Mutations in a minibinder against the deamidase CheD

The target was the probable chemoreceptor glutamine deamidase CheD from Planctomycetota.

Target sequence: MSEMHHIGIAGMLVVKSPDRVRTTLGSCIGIALCDRVAKVGALGHVMLPSSQGCKGDKGKFADTAVDALVDDIVKNGAVRGRLTAKLAGGASMFGPTLDNGLGERNVQAVREKLAAHAIRVAADHVGGQKGRKMMLDPGNGEVVVQIIGEEPIVI

Starting binder sequence: SEEEQEEVARDLAENFPGIIETLGEMVRDHPTPQHAEDLRVVKAQFPLHQAQVARFRAAVAAAR

Structure prediction before any mutation:
Amino acid sequence: MSEMHHIGIAGMLVVKSPDRVRTTLGSCIGIALCDRVAKVGALGHVMLPSSQGCKGDKGKFADTAVDALVDDIVKNGAVRGRLTAKLAGGASMFGPTLDNGLGERNVQAVREKLAAHAIRVAADHVGGQKGRKMMLDPGNGEVVVQIIGEEPIVI
Amino acid sequence: SEEEQEEVARDLAENFPGIIETLGEMVRDHPTPQHAEDLRVVKAQFPLHQAQVARFRAAVAAAR
């Protein structure tokens, strides 16, 4: 039987088809890795761009989470050279007076670490001013993104 | 739907205690101007998220 898994902040989960995984994003970044041949995916929910000077769960920080997601998905049957990534989130939700650039810094940090792994970002739905749901289906590599009150988009 | 909007608002608000705790640790253990600014902004955002939860909860109740 297929299951829809949910991860929260700092969460990381590897899923195999027919299971799927989702998360809800504001300024945080959702990172979906997928090997479409092995039908294995991984989703992470990163909250901050750098672990510099701090200890904590690897899933909290872009620099540690990307490394951990790649390691975990490969341990679960993915081939490194087949991985692609899709990103979502990174919103600035309350306008410029409450925007410290955190969402943008998260996106940039994730992109930099993915590039260091030679993993192509195949699609993204980042920025803007609204929260969104993100769901990964490793069976076909699709990521569905939905902003509150809008139609879902497949990226 | 109003119920979906409330659910998303709750999910987003629920992330904030963890973010605030982590940023608090960063400010305490590794003080930088950026860490302090991030903590201040995120602390200011949290009640706005809580207000959105209350707004959508009221809208769901009114629709019933």
């Amino acid at each position: 039987m297929s299951e829809m898994h949910h991860i929260g902040i700092a969460g990381m989960l590897v899923v195999k088809s027919p299971d799927r995984v989702r998360t809800t994003l504001g300024s945080c970044i959702g990172i979906a890795l997928c090997d479409r041949v092995a039908k294995v995916g991984a989703l992470g929910h990163v909250m901050l761009p750098s672990s510099q000077g701090c200890k904590g769960d690897k899933g909290k920080f872009a620099d540690t989470a990307v490394d951990a997601l790649v390691d975990d998905i490969v341990k679960n049957g993915a081939v490194r050279g087949r991985l692609t990534a899709k990103l979502a989130g990174g919103a600035s939700m309350f306008g410029p007076t409450l925007d410290n650039g955190l969402g943008e810094r998260n996106v940039q940090a994730v992109r930099e670490k993915l590039a260091a792994h030679a993993i192509r970002v195949a699609a993204d739905h980042v920025g803007g001013q609204k929260g969104r749901k993100m769901m990964l289906d490793p069976g076909n590599g699709e990521v569905v993104v939905q902003i509150i009150g809008e139609e879902p988009i497949v990226i | 739907s109003e119920e979906e909007q409330e659910e998303v608002a709750r999910d987003l608000a629920e992330n904030f205690p963890g973010i605030i705790e982590t940023l608090g640790e960063m400010v305490r253990d590794h003080p930088t101007p950026q860490h302090a600014e991030d903590l201040r902004v995120v602390k200011a955002q949290f009640p706005l998220h809580q207000a959105q939860v209350a707004r959508f909860r009221a809208a769901v109740a009114a629709a019933r």

All structures and binding effects described here were computed, and none was measured.

Relative to the starting design, T22Y was predicted to bind worse. In the binder's first helix, T22 had packed against the target's L48 and F61 and hydrogen-bonded to its K60. Tyrosine lay against M47, L48 and K60 but lost both the hydrogen bond and the F61 contact, suggesting that a large ring fitted this site poorly.

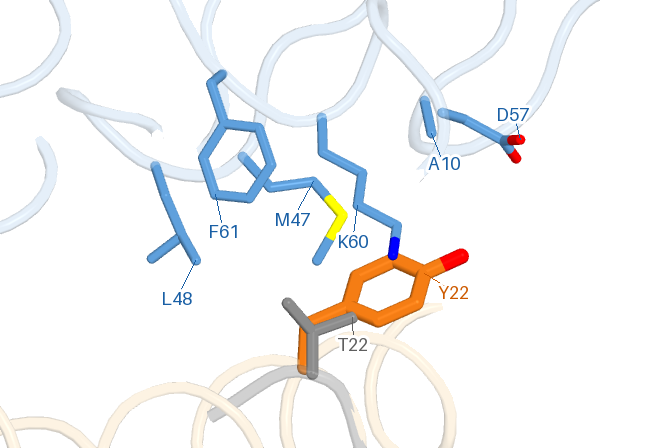
T22Y, with the old side chain in gray, the new one in orange and target residues, including M47, L48, K60 and F61, in blue. The close-ups each come from a single predicted structure, whose polar contacts are dashed; the description keeps to bonds found in a majority of the models.

Predicted binding rose with Q5Y, near the start of the first helix. Both glutamine and tyrosine rested on the target's I148, but the aromatic ring probably offered this nonpolar side chain a better surface. Elsewhere, binder E7 gained a salt bridge to target R22, and binder N15 a hydrogen bond to the backbone of target T24. This variant became the working design.

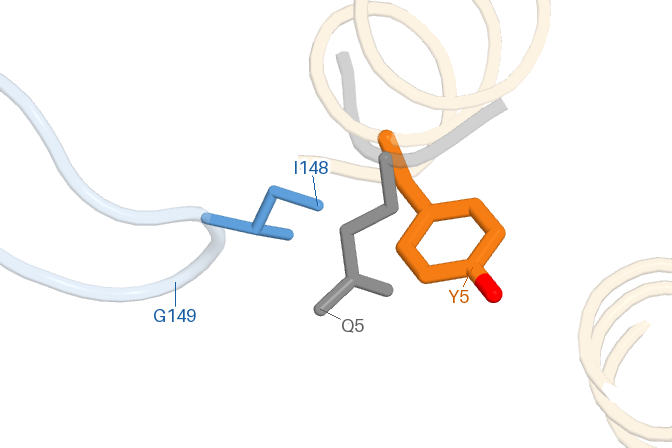
Q5Y beside target residues I148 and G149.

With D29N, the binder ranked below the working design in predicted binding. Neither side chain, at the end of the first helix, made steady contact with the target. Yet the binder shifted, and its V8 left the target's K133 and I148. Any effect of removing the charge was presumably indirect.

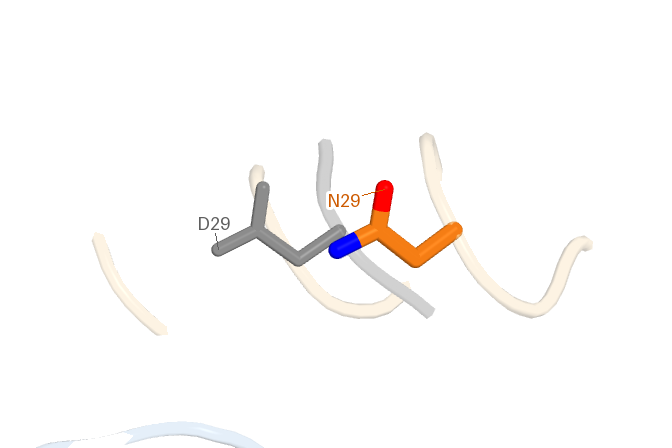
D29N, with no target residue near enough to be drawn.

Against the target, the Q52E form was predicted to perform better than the working design. In the binder's second helix, Q52 had packed on target F94, whereas glutamate only grazed it. Some packing elsewhere was also lost, so the contacts did not explain the gain. The mutation was kept, and the working design now carried Q5Y/Q52E.

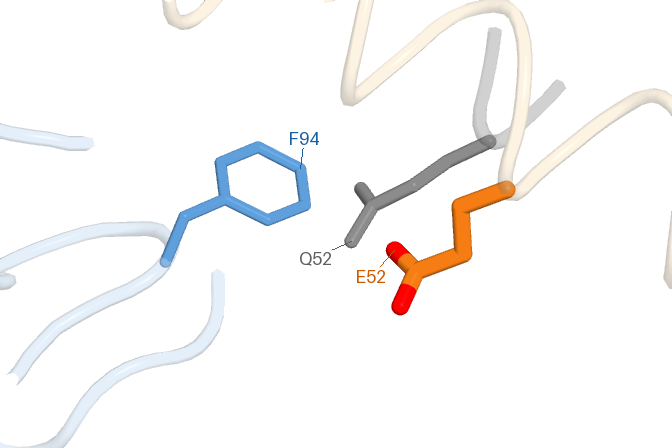
Q52E beside target residue F94.

D11H was expected to weaken binding. In the first helix, D11 had formed a salt bridge with target R22 and a hydrogen bond with target T24. Histidine kept that hydrogen bond and added packing on target H6, but lost the salt bridge. A negative charge beside the arginine was apparently worth more than the added surface.

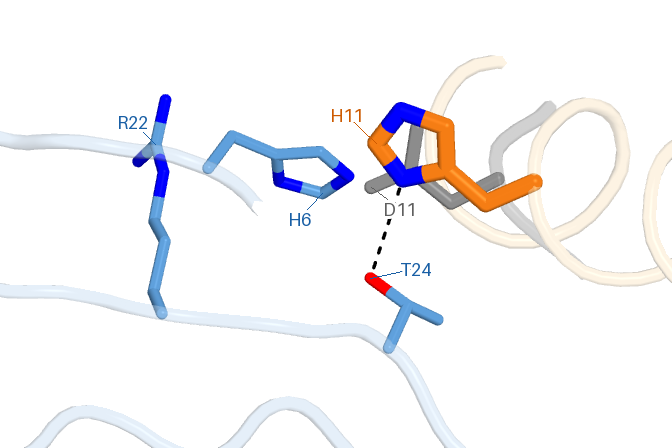
D11H with target residues H6, R22 and T24.

Introducing A44L into the second helix lowered the binder's predicted affinity. Leucine, like alanine, touched only L98 of the target, while the neighboring binder Q45 moved its hydrogen bond from the backbone of target M93 to that of L98. The extra bulk may have disturbed the fit against these loop residues without finding a new partner.

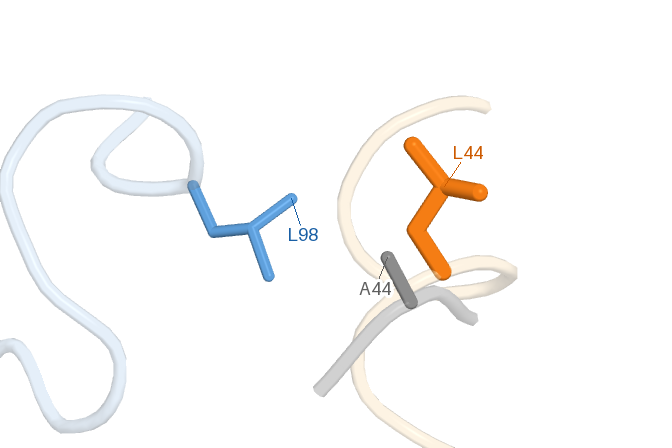
A44L beside target residue L98.

Relative to the working design, Q50R was predicted to bind far worse. Neither residue at this second-helix position had a steady partner on the target. Binder E4, D11 and L12 lost their contacts with target Q146, R22 and G131, respectively, but all lay on the other helix, and the contacts gave no direct explanation for so large a drop.

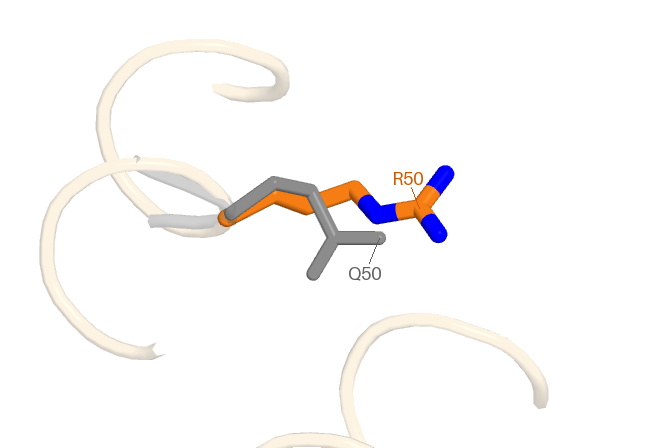
Q50R, with the earlier binder laid onto the new pose and no target residue near enough to be drawn.

Computed binding fell sharply with L12V. From the first helix, L12 had packed against the target's T24, L25 and G131. Valine made no steady contact, and the binder shifted on the target. Although both are hydrophobic, valine is shorter and branches close to the backbone, so it probably lacked the reach to hold this part of the helix in place.

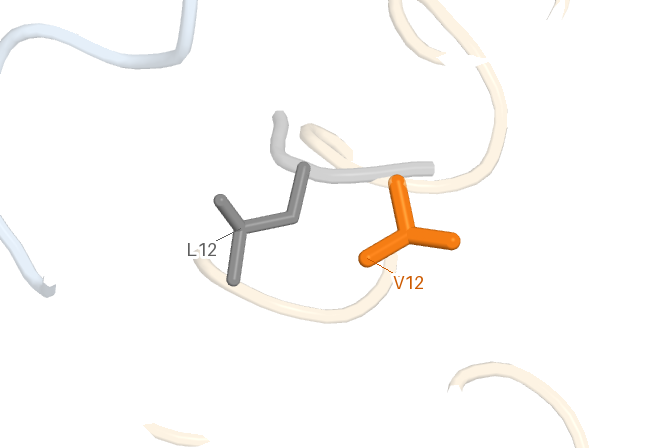
L12V, with the earlier binder laid onto the new pose and no target residue near enough to be drawn.

With D38Q, the binder ranked far below the working design in predicted binding. In the second helix, D38 had made a hydrogen bond to target N100 and a salt bridge to target R105. The variant could not be placed on the target with confidence, so its contacts were unknown. Glutamine can hydrogen-bond but is longer and neutral, which suggested that the short, charged aspartate was an important anchor.

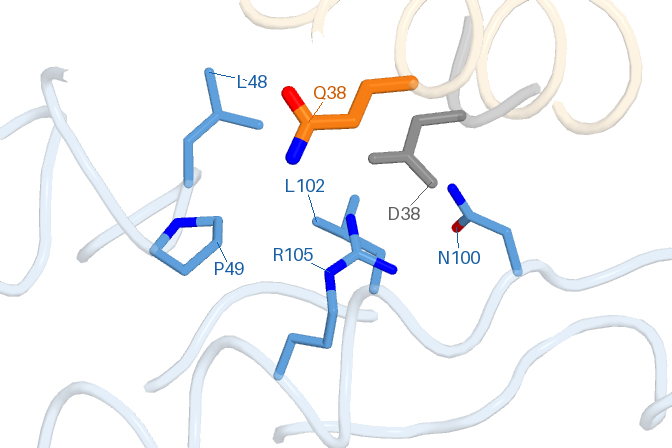
D38Q with target residues including N100, L102 and R105.

Against the target, the E4S form was predicted to perform worse than the working design. Near the binder's N-terminus, E4 had hydrogen-bonded to target Q146. Serine, probably too short to do the same, lay against target I148 instead. The salt bridges from binder E7 and D11 to target R22 also disappeared.

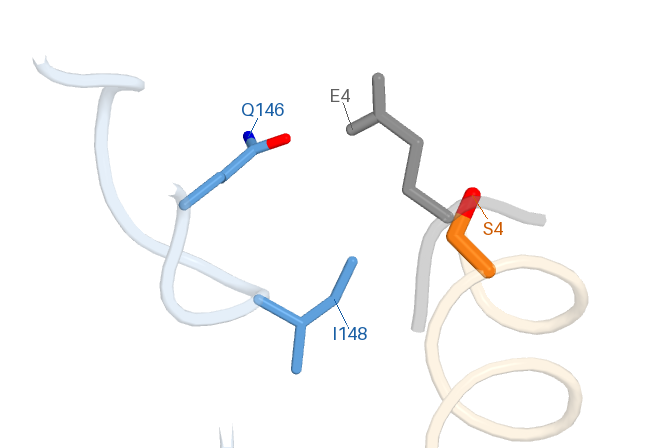
E4S with target residues Q146 and I148.

L48F was expected to weaken binding greatly. The binder's L48, in the second helix, had packed on target F94, and phenylalanine touched both F94 and L98. Meanwhile binder E4, D11 and L12 lost the same contacts as with Q50R. The rigid ring may have been too bulky for the fit that leucine allowed, despite reaching more of the target.

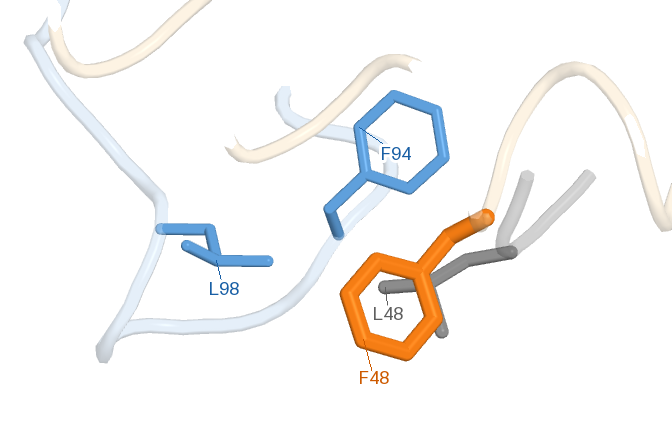
L48F with target residues F94 and L98.

Introducing G18F into the first helix reduced predicted affinity. Glycine had scarcely reached the target's I9 and M47, and phenylalanine packed against both, an apparently suitable hydrophobic match. However, the same contacts of binder E4, D11 and L12 were lost again. Because such different mutations shared these losses, they may have reflected a general resettling of the binder more than a specific clash.

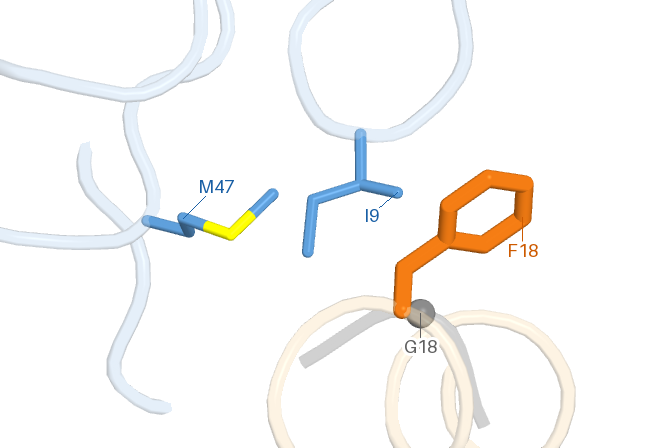
G18F with target residues I9 and M47.

Relative to the working design, E52I was predicted to bind far worse. Isoleucine packed on target F94, which the binder's glutamate had only brushed, while contacts along the first helix rearranged and binder V8 left target I148. Glutamine here had also packed on F94 and ranked below glutamate, so closer contact with that ring seemed to bring no benefit.

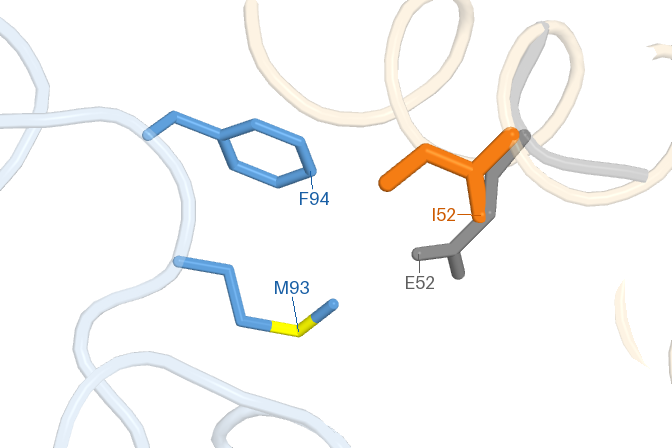
E52I near target residues M93 and F94, with the earlier binder laid onto the new pose.

Modelled binding dropped with H49F. In the second helix, H49 had rested on target F94, and phenylalanine extended this contact to target M93. The first helix again lost its links to target Q146, R22 and G131. The local packing did not account for the decline, though the more polar histidine may have better suited the edge of the interface.

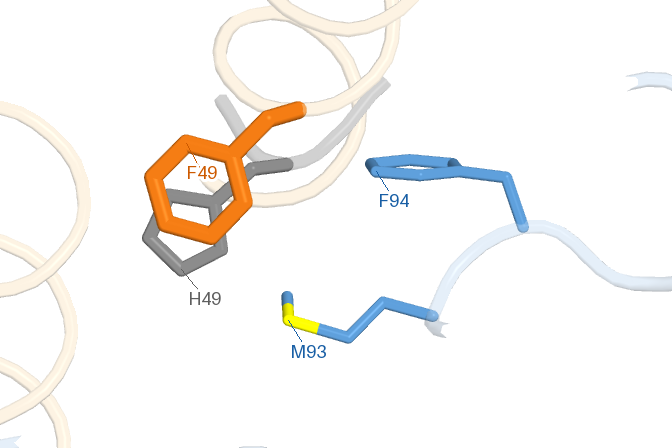
H49F with target residues M93 and F94.

With H30I, the binder fell below the working design in predicted binding. H30, in the loop between the helices, had packed on the target's Q52 and hydrogen-bonded to its backbone. Isoleucine touched target Q52 and C54, but its side chain cannot form hydrogen bonds. The added nonpolar contact probably failed to make up for the polar one.

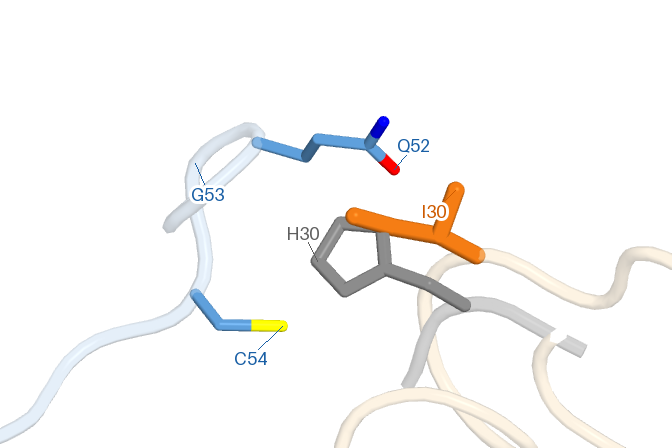
H30I with target residues Q52, G53 and C54.

Against the target, the T22D form was predicted to perform far worse than the working design. By this stage, the binder's T22 packed on target M47 and F61. No reliable model of the complex emerged with aspartate. A charge against these nonpolar groups would probably be costly, even with target K60 nearby. Taken with T22Y, the result suggested a need for a small, uncharged side chain.

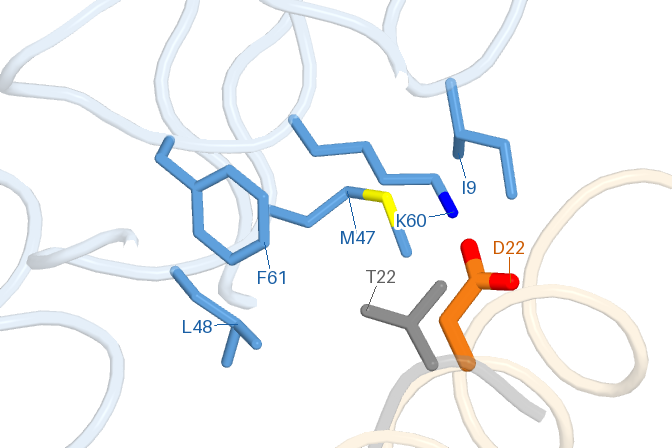
T22D laid onto the earlier design's pose, with target residues including M47, K60 and F61.

E52F was expected to weaken binding severely. The binder's glutamate had lain just within reach of target F94, but phenylalanine made no steady contact with the target at all. Both hydrophobic replacements thus fared badly, while glutamate surpassed glutamine. This pointed to a preference for a polar, ideally acidic residue, though no target contact revealed why.

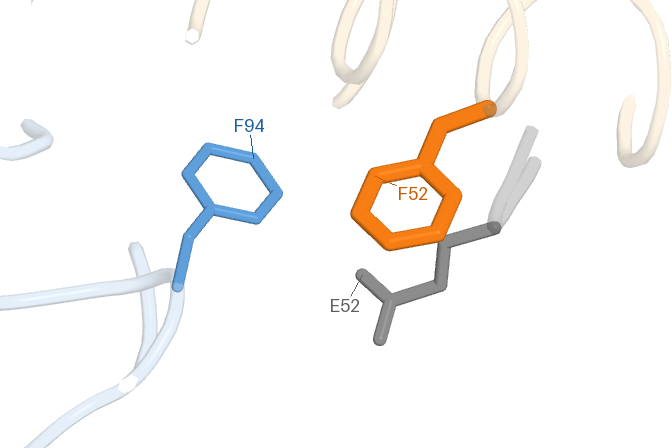
E52F beside target residue F94.

The best design overall was Q5Y/Q52E, which had a confidently modelled interface and was predicted to bind far better than the starting design.

Final binder sequence: SEEEYEEVARDLAENFPGIIETLGEMVRDHPTPQHAEDLRVVKAQFPLHQAEVARFRAAVAAAR

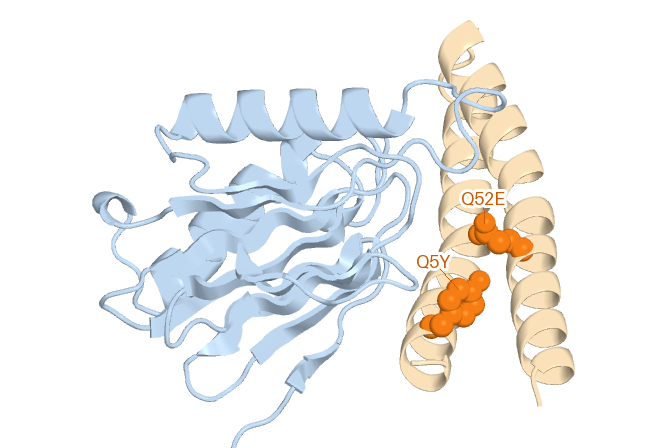
The final complex, with the target in pale blue, the binder in pale orange and the side chains of Q5Y and Q52E as orange spheres.

For this target, the predictions favored a binder that combined closely fitted packing with well-placed polar groups. On the first helix, they favored tyrosine at position 5 against target I148, a full-length leucine at 12 against target T24 and L25, and a small, neutral threonine at 22 against target M47 and F61. Acidic side chains were preferred at binder positions 4 and 11, facing target Q146 and R22, and histidine at loop position 30, bonded to the backbone of target Q52.

On the second helix, the predictions favored aspartate at 38 for target N100 and R105, and modestly sized A44, L48 and H49 against target L98 and F94. Glutamate was preferred at binder position 52, and D29 and Q50 were better retained even without steady target contacts. The changes to avoid were shortening the binder's L12, neutralizing its D11 or D38, placing a charge or a ring at 22, and adding hydrophobic bulk at 18, 44, 48, 49 or 52. Touching more of the target did not by itself improve predicted binding.